Shaping a minibinder against a Lysobacter NlpE domain protein

Our target is an NlpE C-terminal OB domain-containing protein from Lysobacter, and the sequence may cover just one domain of it. The site we are looking at is a helical stretch and its nearby loops.

The target sequence is: MRSALRLVQLAALLSVTTVAACASTPEPSEPPTTVRGLYIFHDGAHTLRPCGSNDTYWIIGGDPLMEPLRTRSSARSTALGQPHQGIYAEITGALESPAQPDVPPGYQTALRAQGAHVLADHLPASCSAPAVAPAPAG

We start from this 85-residue minibinder: QQQEQRELVQFIRRYLREHKPEEYEEFNRNAQNVQGFDLDQVARGVAILFFRDDDEESEEYRRFMRAYRRWMRRLRRRLRRQRRQ

Modelled complex:
């Protein structure tokens, strides 16, 4: 008796998936982009500077998606008593025009987050910003 | 208020020096007056940053938080006695 029910359920799932794909909304989104870099939470804002880039992305996203990143960045800032402390993170999302009401002037890139997670507390050497000039301090 | 924050920084320095000597130098070099942060926020930030592995509370995290809460109780009692004098 259970075998016939399982076969019908599998066929229904496949049919629904196919129909849903064909009946997708006419609002196509950009394909997702995955970016790694320095994530900082400050003043209610989410920002990400991609590895090797001088550009800072404005991240459009809310909790619960952003909470792990926000919590870690905030913890770093409060523990060290220094504002704007960041972490190494990976964010997947859709690139969007920065000309939006919620994006402050001065950003060249906005990313609407669809996925986000912490990679590490510190940037690896491979994720440094492009140096204006390499500092001889180290 | 400012007295309490200075004393908290000293408690954290002593605790890190004993339990996380590698992390002690980062805290000691970078820790500033944490004006505008309450004591619980700073303690939780330290606990999250230095004693929490991944996404789970560790035994080290709980140990630090208990030590902080004991320290806070002693501080508050001392300050109450000082106000009476």
């Amino acid at each position: 008796m259970r075998s016939a029910l399982r076969l019908v359920q599998l066929a229904a799932l496949l049919s629904v998936t196919t129909v849903a794909a064909c009946a997708s909304t006419p609002e196509p989104s950009e394909p997702p982009t995955t970016v790694r870099g320095l994530y900082i939470f400050h003043d209610g804002a989410h920002t990400l500077r991609p590895c090797g880039s001088n550009d800072t992305y404005w991240i459009i996203g809310g909790d619960p998606l952003m909470e792990p990143l926000r919590t870690r960045s905030s913890a770093r800032s409060t523990a060290l008593g220094q504002p704007h402390q960041g972490i190494y993170a990976e964010i997947t999302g859709a690139l969007e025009s920065p000309a939006q009401p919620d994006v402050p002037p001065g950003y060249q890139t906005a990313l609407r987050a669809q996925g986000a997670h912490v990679l590490a507390d510190h940037l690896p050497a491979s994720c440094s910003a492009p140096a204006v000039a390499p500092a001889p301090a180290g | 208020q400012q007295q309490e924050q200075r004393e908290l920084v000293q408690f954290i320095r002593r605790y890190l020096r004993e339990h996380k000597p590698e992390e002690y130098e980062e805290f000691n070099r970078n820790a500033q007056n944490v004006q505008g942060f309450d004591l619980d926020q700073v303690a939780r930030g330290v606990a999250i940053l230095f004693f929490r592995d991944d996404d789970e509370e560790s035994e080290e995290y709980r140990r630090f938080m208990r030590a902080y809460r004991r320290w806070m109780r002693r501080l508050r009692r001392r300050l109450r006695r000082q106000r009476r004098q």

Every structure and every change in binding here comes from prediction, with nothing measured at the bench. Substitutions are always in the binder, and each round is compared with the working design, meaning the best so far.

At the outset, the binder's second helix presents Glu26, Asn30 and Val34 to the target's Arg76, Leu80, Gly81 and Gln82. The binder's Phe37 follows in a loop, and its third helix brings Val46, Ile48 and Leu49 against the target's helix.

Round one changes Glu26 to Gln, Phe27 to Ile, Val46 to Tyr and Leu49 to Val. The variant ranks far worse, and the model cannot place it reliably. Glu26 forms a salt bridge with the target's Arg76, which neutral glutamine cannot reproduce. Val46 and Leu49 rest against the target's Ala79 and Arg76, so resizing them may also spoil the fit, while Phe27 only grazes the surface.

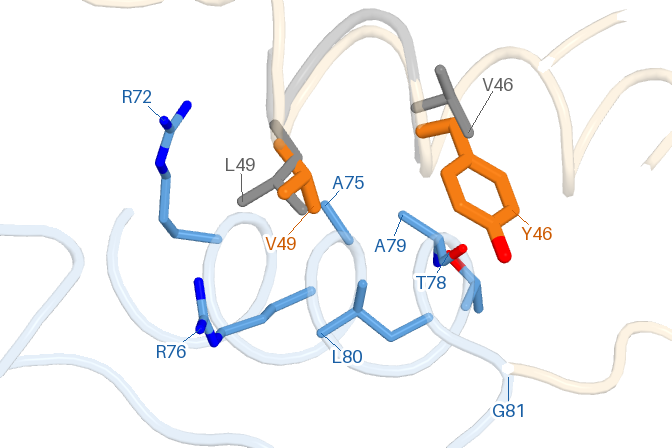
Leu49 to Val and Val46 to Tyr, overlaid on the earlier pose near the target's Arg76 and Ala79, with old side chains gray, new ones orange and target residues blue. Dashes in these pictures mark polar contacts in a single prediction; only those that persist from model to model count as bonds in the text.

Next come Val34 to Asn and Gly45 to Ile. This is predicted to be very harmful, leaving no dependable pose. Val34 lies against the target's Gly81, a contact that polar asparagine may suit less well. Gly45 skims the target's Ala75, Thr78 and Ala79, where a branched side chain might hold the helices apart.

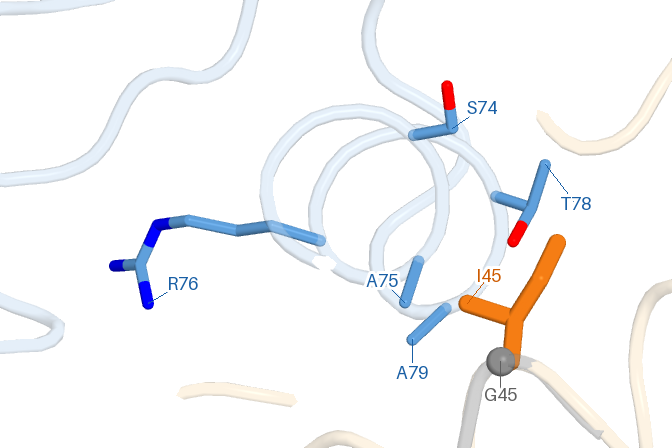
Gly45 to Ile, overlaid on the earlier pose beside the target's Ala75, Thr78 and Ala79.

Round three pairs Glu26 to Thr with Leu49 to Phe, and the modelled interaction gets much weaker. Threonine has neither the charge nor the reach for the salt bridge. Leu49 packs against the same target Arg76 and makes a backbone hydrogen bond with the target's Arg72, an arrangement a rigid ring could disturb.

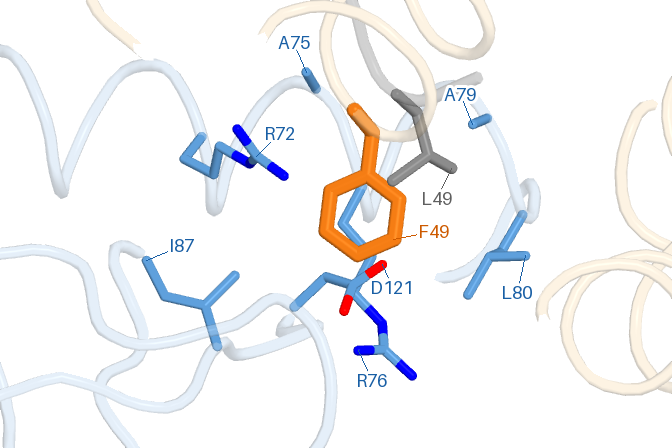
Leu49 to Phe, with the target's Arg72, Arg76 and Ala79.

Round four takes Glu26 to Met, Asn30 to Glu, Ala31 to Gly and Leu49 to Ala. We get what is expected to be a far weaker binder. Methionine offers length without charge, and alanine removes most of leucine's packing surface. Asn30's contacts with the target's Leu80 and Gln82 are also at stake, and glycine at the peripheral position 31 may loosen the second helix.

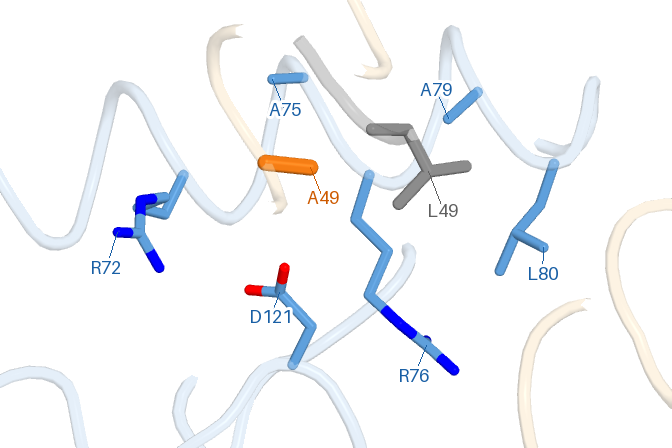
Leu49 to Ala, with the target's Arg72, Ala75 and Arg76.

Now we try Phe37 to His, Val46 to Lys, Leu49 to Tyr and Arg52 to Tyr. By the model, this variant is much less likely to bind. Phe37 leans on the target's Thr78, while Arg52, in a loop, only brushes the target's Arg72. Three hydrophobic contact residues become more polar at once, and burying lysine against the target's Ala79 would probably be costly.

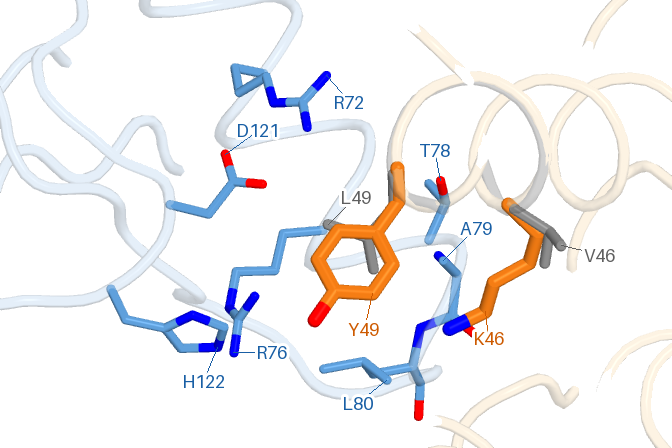
Leu49 to Tyr and Val46 to Lys, overlaid on the earlier pose near the target's Arg76 and Ala79.

Round six combines Phe37 to Thr with Phe50 to Leu, and it ranks far worse. A short threonine may be unable to cover the target's Thr78 as the ring does. Phe50, in the third helix, has no lasting contact with the target, so any effect there is probably through the binder's own packing.

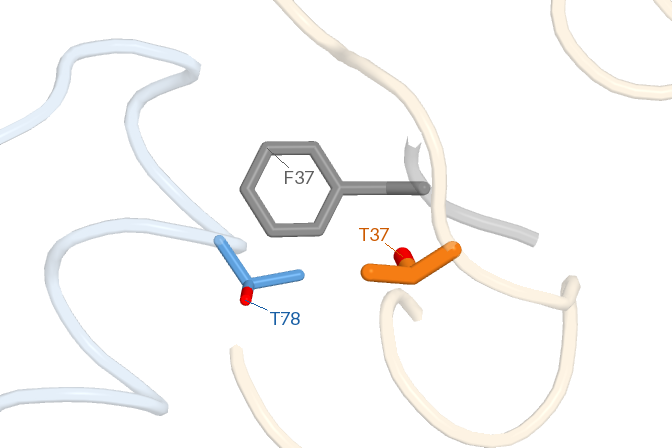
Phe37 to Thr, beside the target's Thr78.

With Phe37 to Gln and Val46 to Asn, the modelled interaction weakens sharply. Both substitutions put an amide where a hydrophobic group meets the target, at its Thr78 and Ala79. Amides need hydrogen-bonding partners to make up for lost water, and this patch may offer too few.

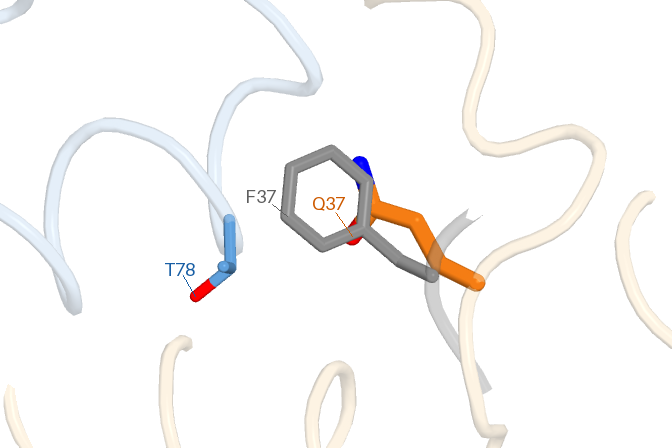
Phe37 to Gln, overlaid on the earlier pose beside the target's Thr78.

Round eight makes Gln32 to Asn and Phe50 to Leu. The pair is predicted to be strongly harmful. Gln32, in the second helix, has only glancing contact with the target's Leu80, Gly81 and Gln82, so the contacts explain little. Phe50 to Leu has now appeared in two poor variants, which hints at a structural role for the ring.

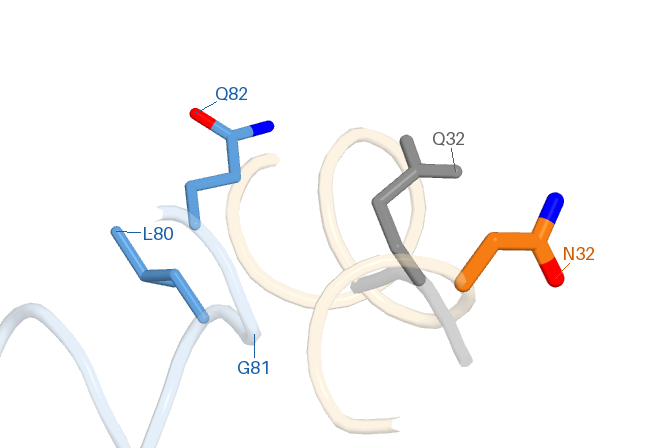
Gln32 to Asn, overlaid on the earlier pose near the target's Leu80, Gly81 and Gln82.

Then we have Glu26 to Asp and Gln32 to Asp, giving a variant predicted to be far less likely to bind. Aspartate keeps the charge but is one carbon shorter, and may fall short of the target's Arg76. It is also a poor helix former, introduced twice into the same helix. Like all the variants so far, this one has no trustworthy pose and is set aside.

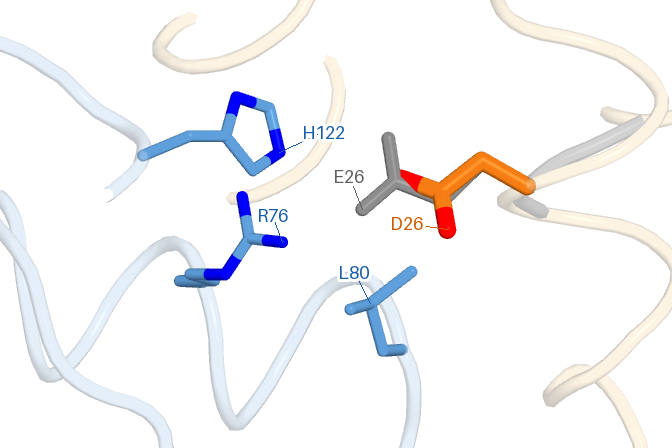
Glu26 to Asp, overlaid on the earlier pose with the target's Arg76, Leu80 and His122.

Round ten brings Asp38 to Asn and Asp53 to Glu. This ranks better and becomes the working design. Neither loop position holds a steady contact with the target, before or after. Elsewhere, the binder's Gln32 gains a backbone-to-backbone hydrogen bond with the target's Leu80, so the benefit may come indirectly, from a shift in how the binder sits.

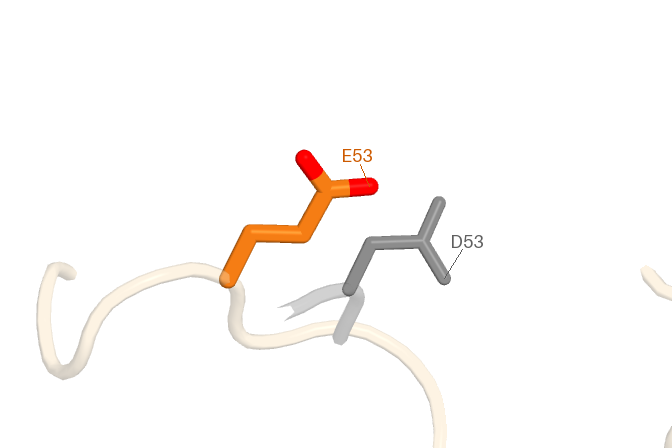
Asp53 to Glu, with no target residue near enough to be drawn.

On that design we make Glu23 to His and Phe37 to Met. The modelled interaction gets much stronger, and both are carried forward. Position 23, in the second helix, stays clear of the interface. Phe37 in the previous design touches the target's Ser77, Thr78 and Gly81, whereas methionine concentrates on Thr78.

The binder's Glu26 and Asn33 gain packing against the target's Leu80 and Gly81, respectively. Meanwhile Glu26 stops packing against the target's His122, and the backbone hydrogen bonds from the binder's Asn30 and Gln32 disappear. A flexible hydrophobic side chain may let the second helix settle differently, although we cannot separate its effect from that of His23.

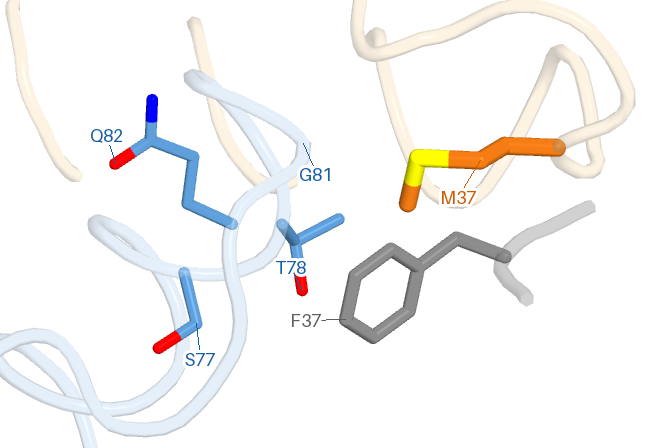
Phe37 to Met, with the target's Ser77, Thr78 and Gly81.

Round twelve introduces Asn30 to Trp, Asn33 to Tyr, Met37 to Gln and Glu53 to Gln. It ranks far worse, with no reliable placement. In the working design, Asn30 hydrogen bonds to the target's Gln82 and Asn33 to the backbone of the target's Leu80, and large rings may not fit there. Position 37 also turns polar again, while Glu53 is only at the fringe of the target's Arg72.

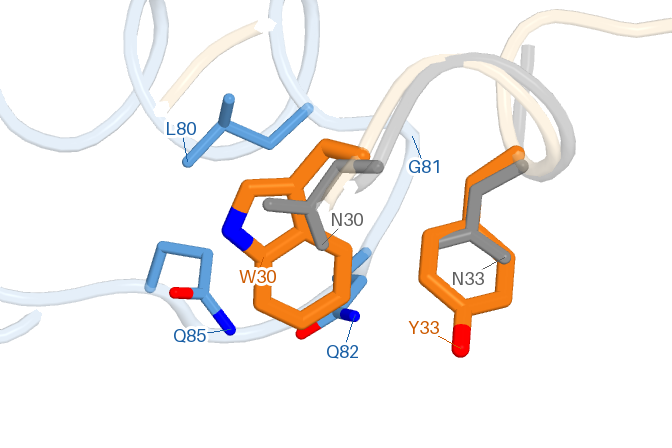
Asn33 to Tyr and Asn30 to Trp, overlaid on the earlier pose near the target's Leu80, Gly81 and Gln82.

Next are Asn30 to Ser and Gln41 to Glu. The result is expected to be a weaker binder, so we do not keep it. Serine still packs against the target's Leu80 and has a backbone hydrogen bond with its Gln82. Position 41, in the third helix, just skims the target's Thr78 either way. But the packing that Glu26 and Asn33 gained earlier is lost, suggesting a looser fit.

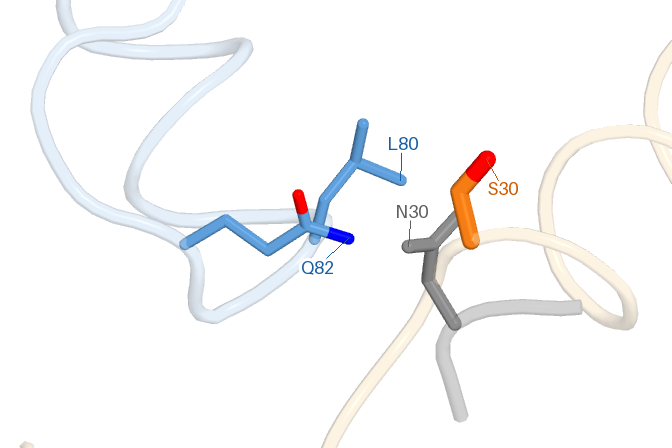
Asn30 to Ser, with the target's Leu80 and Gln82.

Round fourteen joins Glu26 to Asp with Asn33 to His. This is predicted to be very harmful, and the pose becomes uncertain. Glu26 now bridges to the target's Arg76, packs against its Leu80 and hydrogen bonds to its His122, a span aspartate probably cannot cover. Histidine may also be too bulky for Asn33's place against the target's Gly81.

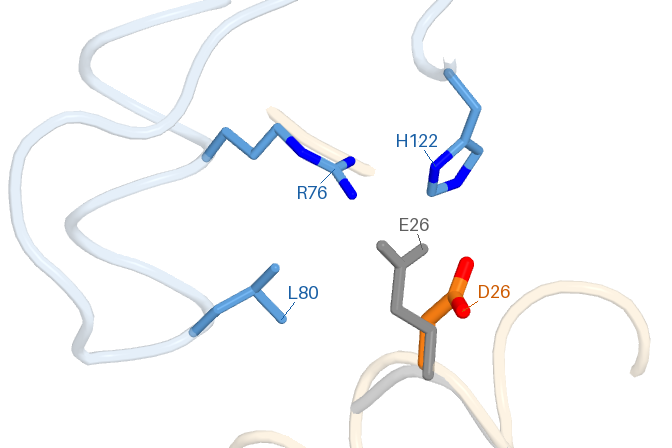
Glu26 to Asp, overlaid on the earlier pose among the target's Arg76, Leu80 and His122.

We turn to Glu26 to Val, Asn33 to Phe, Val34 to Met and Leu49 to Phe. The model finds this variant much less likely to bind and cannot position it with confidence, so the working design stands. Valine and phenylalanine cannot make the polar side-chain contacts of Glu26 and Asn33. Extra bulk at Val34, now marginal, and at Leu49, against the target's Arg76 and Ala79, may add crowding.

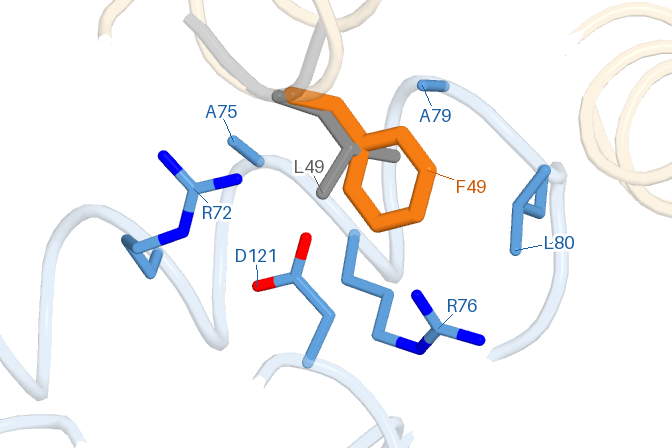
Leu49 to Phe, with the target's Arg76, Ala79 and Leu80.

Round sixteen makes Gln5 to Asn, Arg13 to Leu, Asn30 to Ser and Phe50 to Tyr. It ranks better, and we keep all four. The two first-helix positions make no steady target contact. Ser30 retains the packing against the target's Leu80 without the hydrogen bond to Gln82, and Tyr50 preserves an aromatic ring while just reaching that same leucine. The contacts do not clearly explain the gain. Since Ser30 appears in both a worse and a better variant, its companions may decide the outcome.

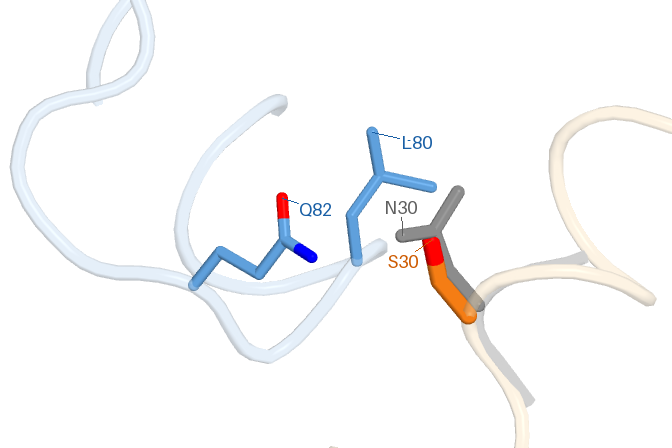
Asn30 to Ser, beside the target's Leu80 and Gln82.

This is the best design overall: QQQENRELVQFILRYLREHKPEHYEEFNRSAQNVQGMNLDQVARGVAILYFREDDEESEEYRRFMRAYRRWMRRLRRRLRRQRRQ

It carries Gln5 to Asn, Arg13 to Leu, Glu23 to His, Asn30 to Ser, Phe37 to Met, Asp38 to Asn, Phe50 to Tyr and Asp53 to Glu. It ranks far better than the start, with a confidently predicted interface.

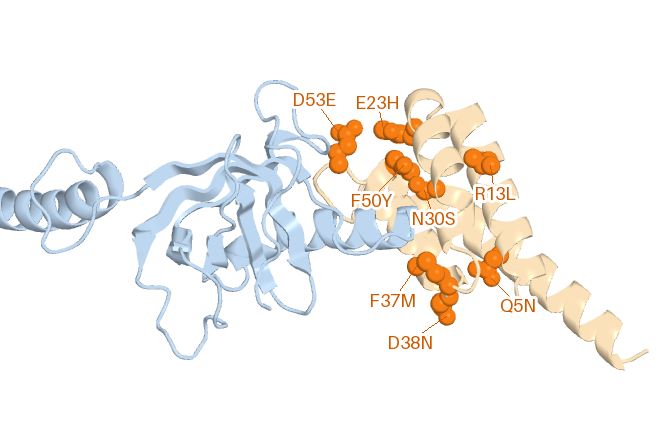
The final complex, with the target pale blue, the binder pale orange and side chains that differ from the start as orange spheres.

So what does this target want? No substitution was tested alone, so we are reading patterns. The predictions favor glutamate at binder position 26, with the charge and length to reach the target's Arg76 and His122. They favor small polar residues along the target's Leu80 and Gly81: asparagine at 33, and serine or asparagine at 30. At 37 they favor a sizeable hydrophobic side chain against the target's Thr78, with methionine in the best design.

On the binder's third helix, they favor keeping Val46 against the target's Ala79, Ile48 against its Thr71 and Ala75, and Leu49 against its Arg76, with an aromatic ring at 50. The binder's Ile48, Leu49 and Arg52 also make backbone hydrogen bonds with the target's Arg72. The predictions argue against shortening or neutralizing Glu26, putting rings at 30 or 33, placing polar groups at 37 or 46, and resizing Leu49.